# Side-chain changes in a minibinder against a DUF1934 protein

The target is a DUF1934 domain-containing protein from *Falseniella ignava*.

Target sequence: MKRQSVEVKVKQLIRYSHCDEWEVEELSCEGIYTELKSYRKIEYQDAMQRNVSLKWANDAQIDHLEIRMPEYTLQFKHQLTTQTPYMTPQGLWLLDVHTNQLAYQASSDYVSLDIAYQLSVPQGPLGEYQFQLQFNH

Starting minibinder: NNIEEEIKIIIIAFLLGLSKSEMELAYRAILLLLKKNAESDEEKDEEIKKFQEENGVELNEIAIKKIKKAVKFIFELIKQ

This is the structural model for those sequences.
Amino acid sequence: MKRQSVEVKVKQLIRYSHCDEWEVEELSCEGIYTELKSYRKIEYQDAMQRNVSLKWANDAQIDHLEIRMPEYTLQFKHQLTTQTPYMTPQGLWLLDVHTNQLAYQASSDYVSLDIAYQLSVPQGPLGEYQFQLQFNH
Amino acid sequence: NNIEEEIKIIIIAFLLGLSKSEMELAYRAILLLLKKNAESDEEKDEEIKKFQEENGVELNEIAIKKIKKAVKFIFELIKQ
């Protein structure tokens, strides 16, 4: 099983609720790729220097993916809604994370992840998101 | 339900992903800019600079961008 440094490319598209425009954020950085029998993981620092970790099952197809960040962890289950606790200045919110699509492509030396999802709270929607990550290994 | 609650949700939506401490600072900065009616980029930049000096903090470039976008959107929303 392997642990190696890779170049990670990340692209996020965000459309906040009540906004008409999509915002695009892109990042290319060094990340650490870990491959074990049961799972794969990619770790990197985002533009705000936060440690981000993606983890998924080491299978040809996946229906679940976790993105772990210092303040909260998002669980993506294909076409399902999960809940993530998130502390805000207004108190603890329970984020509804609805996964519209979880796309995964991998070869012997390449990984591509594409996640389309929506975030909301009981009071209303927060936004629509697309998360794209790829690297060669 | 009310406009004040909706504005709070909008603010948090723009700030989602920041750390708790960064979100606290950015949230306070947004409220200050709204209170000061800082509509232009020059006004926003001036008030953000004052906020940083008065509180002994330094906001990163991404947080500042989020603050300015949130304030701009909220001003447009309440003018409708």

All structures and binding outcomes described here were predicted by computation, and none was measured.

## I12L

I12L greatly improved predicted binding over the starting design. In the binder's first helix, Ile12 had rested against target Thr88 and Trp93. Leu12 kept Trp93 and traded Thr88 for Tyr86 and Leu126. Leucine branches farther from the backbone than isoleucine, which probably let it fit this hydrophobic patch more closely. This mutant became the parent, the design on which further changes were made.

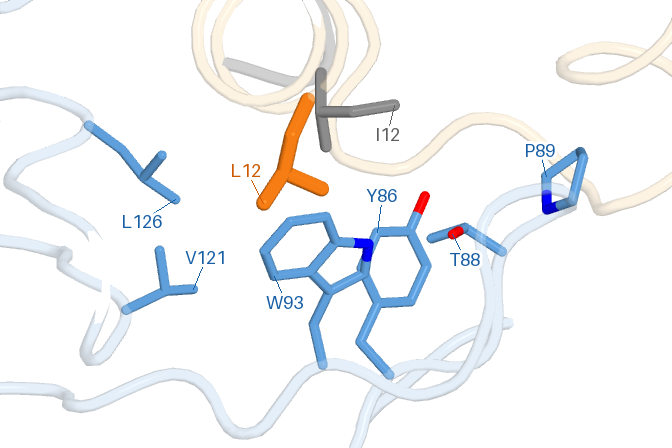
I12L, with the old side chain in gray, the new one in orange, and target residues including Tyr86, Thr88, Trp93 and Leu126 in blue. These views use one predicted model apiece and draw its polar contacts as dashes; only those that persist from model to model count as bonds in the text.

## A13L + K20R

A13L + K20R caused a large predicted loss. The larger Leu13 added target Tyr16 to alanine's contact with Leu126, and Arg20, in the second helix, reached target Met87. Binder Leu12, however, lost Tyr86 and Leu126. Extra bulk next door may have displaced it, although the two changes were not separated.

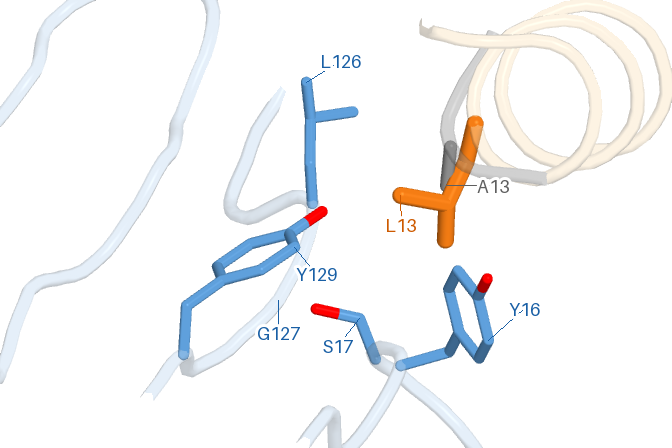
A13L beside target Tyr16, Leu126 and Tyr129.

## L12V + A13W

L12V + A13W underperformed the parent by a wide margin in silico. No reliable binding pose emerged, so the new contacts were unknown. Shrinking the side chain that met target Tyr86, Trp93 and Leu126 could have left a gap, while tryptophan may have been too large for alanine's place against Leu126.

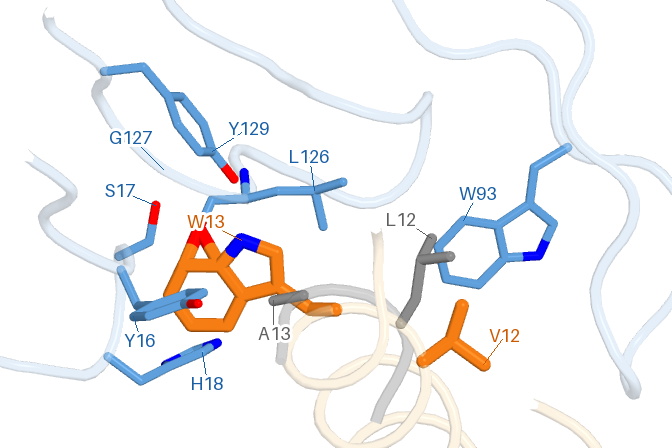
L12V and A13W with target Tyr16, Trp93 and Leu126.

## L16I

Predicted binding was reduced by L16I. In the loop after the binder's first helix, Leu16 had touched target Tyr72 and Tyr86. Ile16 kept Tyr86 but exchanged Tyr72 for Trp93 and Leu126, while binder Leu12 lost Tyr86 and Leu126. In this setting, isoleucine seemed to compete with Leu12 for the same surface.

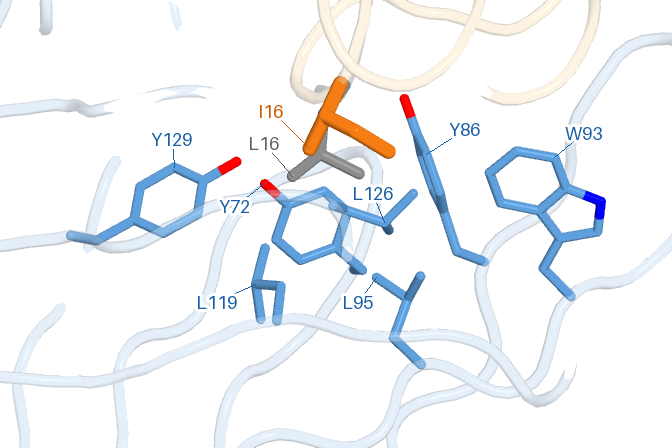
L16I among target Tyr72, Tyr86, Trp93 and Leu126.

## E5K + K69Y

E5K + K69Y was predicted to destabilize the complex severely, and the binder could not be placed with confidence. In the parent, Glu5 had lain against target Gln123, and Lys69 in the fourth helix had formed a salt bridge with target Glu23. Tyrosine cannot supply that positive charge, but the charge reversal at position 5 may also have contributed.

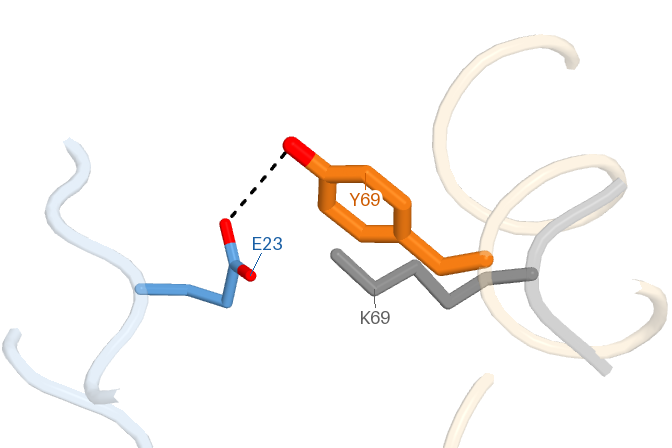
K69Y near target Glu23.

## S19Y + I62D

S19Y + I62D gave a predicted loss. In the binder's loop, Ser19 had only grazed target Glu71, whereas Tyr19 leaned on target Arg50. In the fourth helix, Ile62 had covered target Ala47 and Met48, but Asp62 found no lasting partner, and binder Asn60 also lost Met48. A carboxylate suits such nonpolar neighbors poorly, which may explain part of the loss.

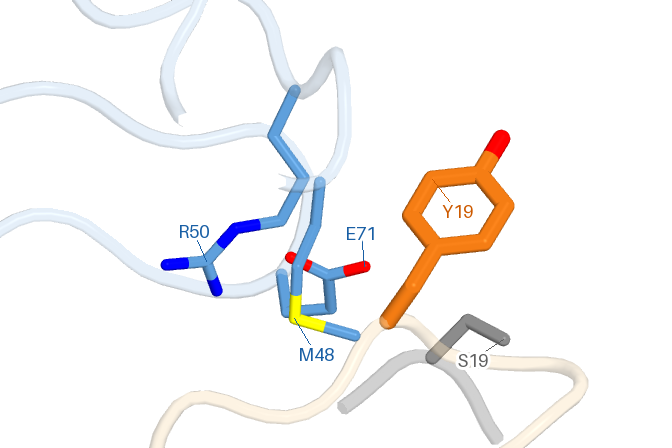
S19Y with target Met48, Arg50 and Glu71.

## E24A

E24A left predicted binding essentially unchanged. Alanine touched target Pro89 just as glutamate had, suggesting that this second-helix position needed neither length nor negative charge. The change was not carried forward.

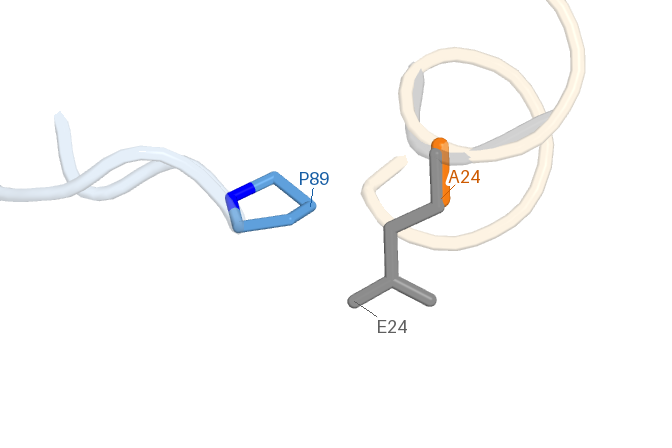
E24A next to target Pro89.

## L12V

On its own, L12V sharply reduced predicted binding. Val12 gave up target Tyr86 and Leu126 and touched Thr88 and Trp93, as the original isoleucine had. Both valine and isoleucine branch right beside the backbone, a shape that apparently could not fill the patch. This change alone could have accounted for the earlier loss with L12V + A13W, leaving the tryptophan's effect unresolved.

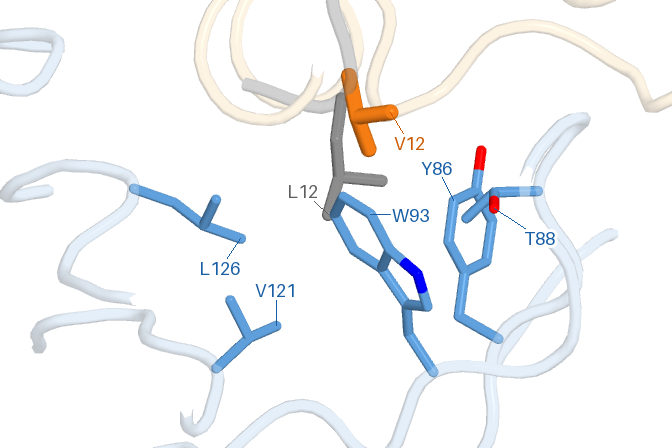
L12V with target Tyr86, Thr88, Trp93 and Leu126.

## L12F

A large predicted loss followed L12F. Phe12 retained target Trp93 but lay against Pro89 and Gln90 instead of Tyr86 and Leu126. The rigid ring probably did not fit the space that leucine occupied. With the smaller valine also disfavored, position 12 appeared to select for shape as well as hydrophobicity.

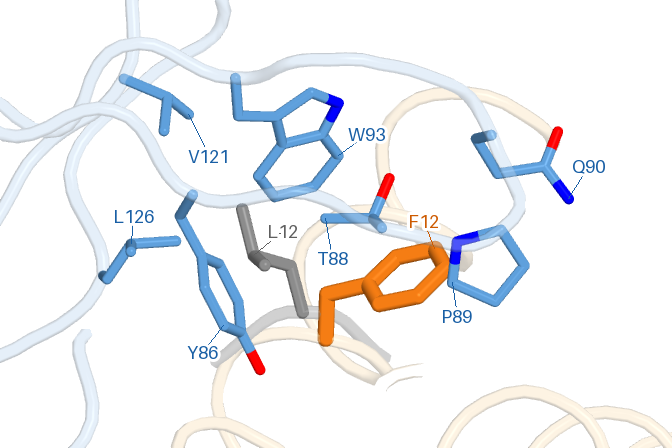
L12F with target Tyr86, Pro89, Gln90, Trp93 and Leu126.

## I10L + L16E

I10L + L16E fell far short of the parent in silico and yielded no dependable pose. Binder Ile10 had made no consistent target contact in the parent, whereas Leu16 had nestled against target Tyr72 and Tyr86. Burying a negative charge there would be costly, making Glu16 the likelier cause, though it was not tested alone.

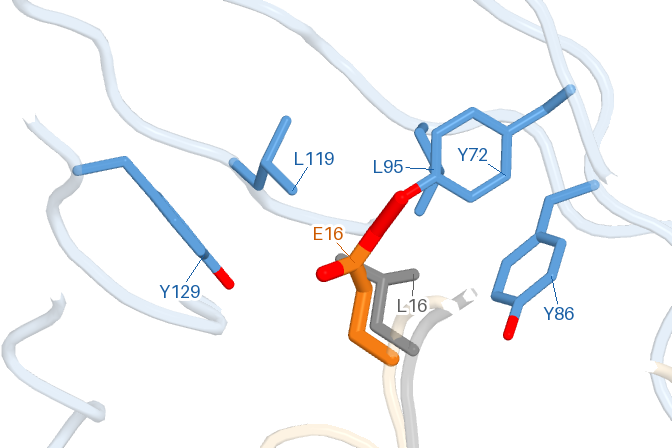
L16E among target Tyr72, Tyr86, Leu95 and Leu119.

## L18N + S19Y

L18N + S19Y was predicted to destabilize the complex. Binder Leu18 had packed against target Met48, which the polar Asn18 only brushed, and binder Asn60 lost Met48 too. Tyr19 met target Arg50 and Pro70 and hydrogen-bonded to the backbone of Gln49, without a net benefit. Both mutants containing Tyr19 had also removed a hydrophobic partner of Met48, so tyrosine's own effect remained uncertain.

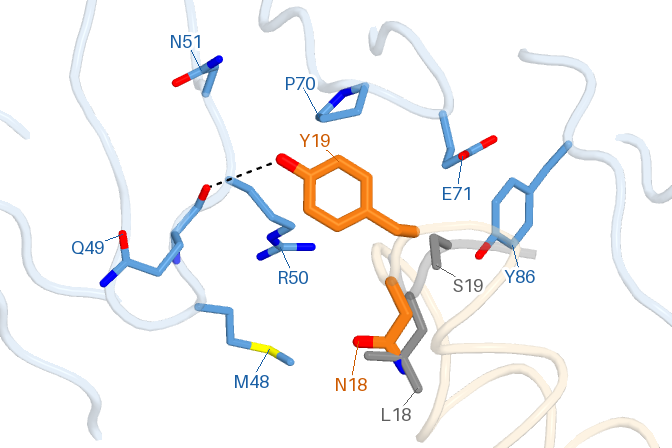
L18N and S19Y with target Met48, Gln49, Arg50 and Pro70.

## L16I + I78L

With L16I + I78L, predicted binding was reduced. Ile16 again left target Tyr72 for Trp93 and Leu126 while retaining Tyr86. Position 78, in the binder's fourth helix, had no persistent target contact as either residue. The outcome resembled that of L16I alone, with no sign that I78L compensated.

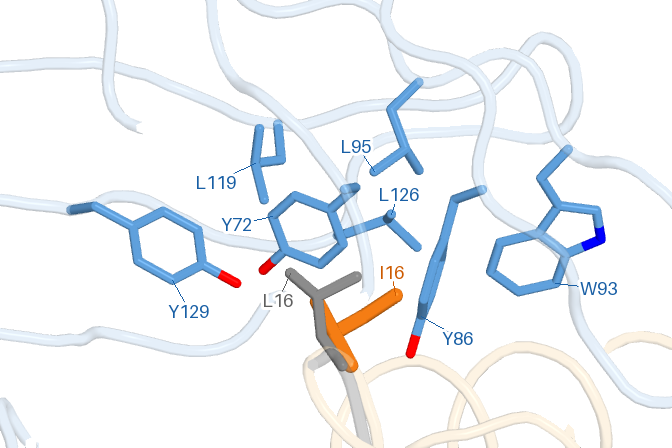
L16I with target Tyr72, Tyr86, Trp93 and Leu126.

## L16I + K66R

L16I + K66R outperformed the parent in silico. In the fourth helix, Lys66 had scarcely reached target Tyr16, but Arg66 formed a salt bridge with target Glu25. Ile16 now sat against target Tyr86, Leu95 and Leu119, away from Leu12's partners Trp93 and Leu126. The binder's Lys8 and Ile11 also engaged target Gln90.

Because L16I alone had been unfavorable, arginine probably made the difference, whether through its long charged side chain directly or by helping Ile16 settle differently. Both changes were kept in the new parent.

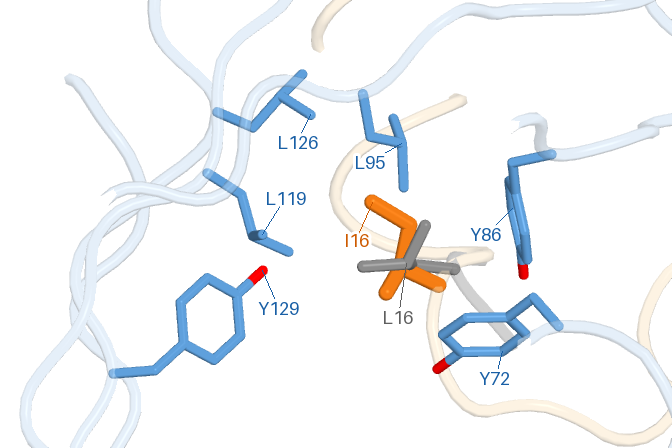
L16I with target Tyr86, Leu95 and Leu119.

## I11L + R66L

I11L + R66L produced a predicted loss. Leu66 could not maintain the salt bridge with target Glu25 and only skimmed Tyr16. In the first helix, Leu11 lost isoleucine's contact with target Gln90, and the backbone hydrogen bond between binder Lys8 and Gln90 disappeared. The result was consistent with a useful charge at position 66, but either change could have been responsible.

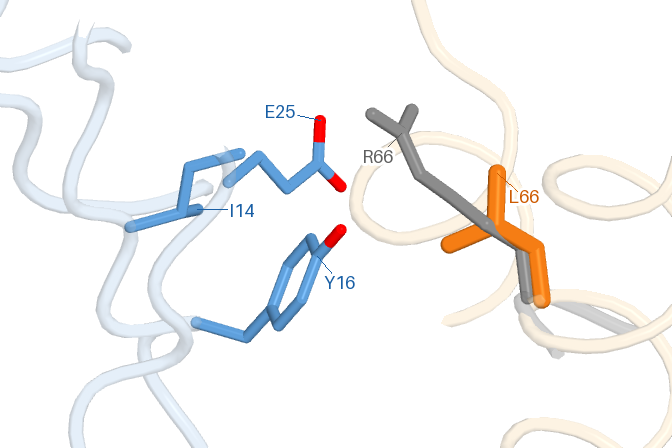
R66L near target Ile14, Tyr16 and Glu25.

## I9L + F14L

Predicted binding improved with I9L + F14L, both in the first helix. Ile9 had touched only target Gln123, while Leu9 also reached Trp93, Gly124 and Leu126, extending the hydrophobic packing around binder Leu12. Leu14 preserved phenylalanine's contact with target Tyr16, and the binder's Lys69 and Phe73 now met that tyrosine too, perhaps because leucine left more room.

These gains apparently outweighed a lost salt bridge between binder Lys65 and target Glu23. Neither change was tested separately, and both passed into the new parent.

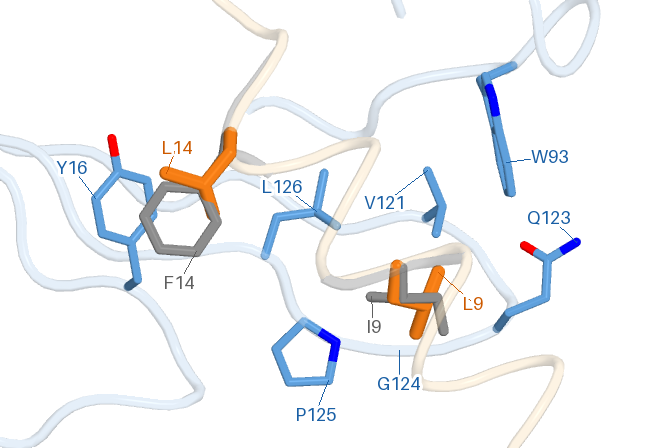
I9L and F14L with target Tyr16, Trp93, Gln123, Gly124 and Leu126.

## L12K + I62V

L12K + I62V underperformed in silico. Of Leu12's target partners, Tyr86, Trp93, Val121 and Leu126, lysine kept only Trp93. Binder Leu9 also lost Trp93 and Leu126. Val62 still touched target Met48 and added Ala47, so a charge in the hydrophobic patch was the more plausible cause.

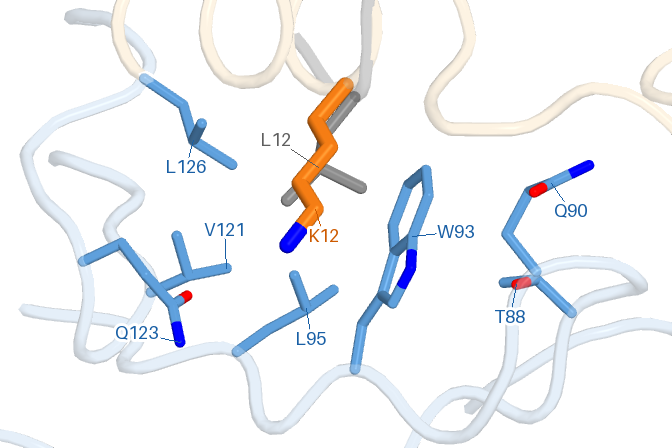
L12K with target Trp93, Val121 and Leu126.

## I11N + E22V

The I11N + E22V mutant showed reduced predicted binding. Asn11 lost isoleucine's contact with target Gln90, and Val22, in the second helix, lost glutamate's contact with target Met48. Binder Lys8 no longer hydrogen-bonded to Gln90, and Leu9 slipped off target Trp93 and Gly124. Both new side chains may have been too short to reach their partners, but their effects could not be separated.

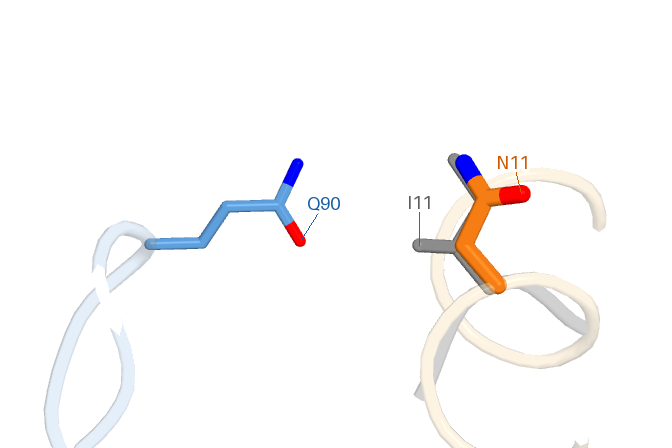
I11N beside target Gln90.

## The final design

The best design carried I9L + L12's replacement of isoleucine (I12L) + F14L + L16I + K66R. It greatly outperformed the starting design in silico, and its interface was predicted with confidence.

Final minibinder: NNIEEEIKLIILALLIGLSKSEMELAYRAILLLLKKNAESDEEKDEEIKKFQEENGVELNEIAIKRIKKAVKFIFELIKQ

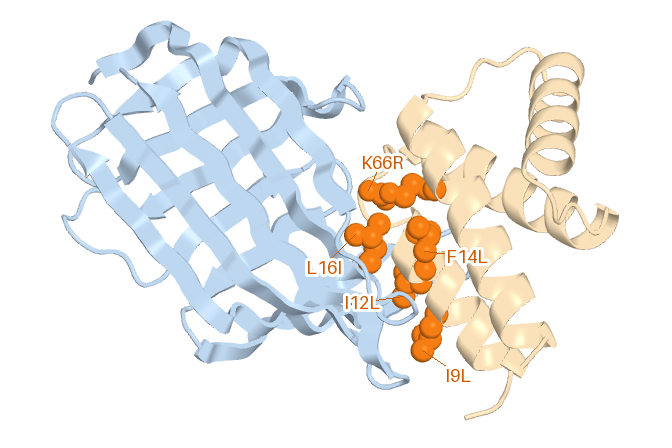
The whole final complex, with the target in pale blue, the binder in pale orange and the side chains that differ from the start as orange spheres.

## What the predictions favor against this target

The predictions favored closely fitted aliphatic side chains over the target's hydrophobic patch around Tyr86, Trp93 and Leu126. The clearest preference was for leucine at binder position 12, where isoleucine, valine and phenylalanine were all far inferior. Leu9 extended this packing, in a gain shared with Leu14 against target Tyr16. Position 16 appeared to need a hydrophobic residue, with isoleucine favored only alongside Arg66.

Around that patch, the best design paired binder Arg66 and Lys69 with target Glu25 and Glu23. It also kept Leu18 and Ile62 against target Met48, Ile11 against Gln90, and a small alanine at position 13. Support for these choices came from combined changes and was less certain. Position 24 tolerated alanine.

Mutants fared worse in silico when they put charge at positions 12 or 16, added bulk at 13, placed polar residues at 18 or 62, or removed the positive charge at 66 or 69. New contacts were no reliable sign of a predicted gain, especially when they came at the expense of Leu12's packing.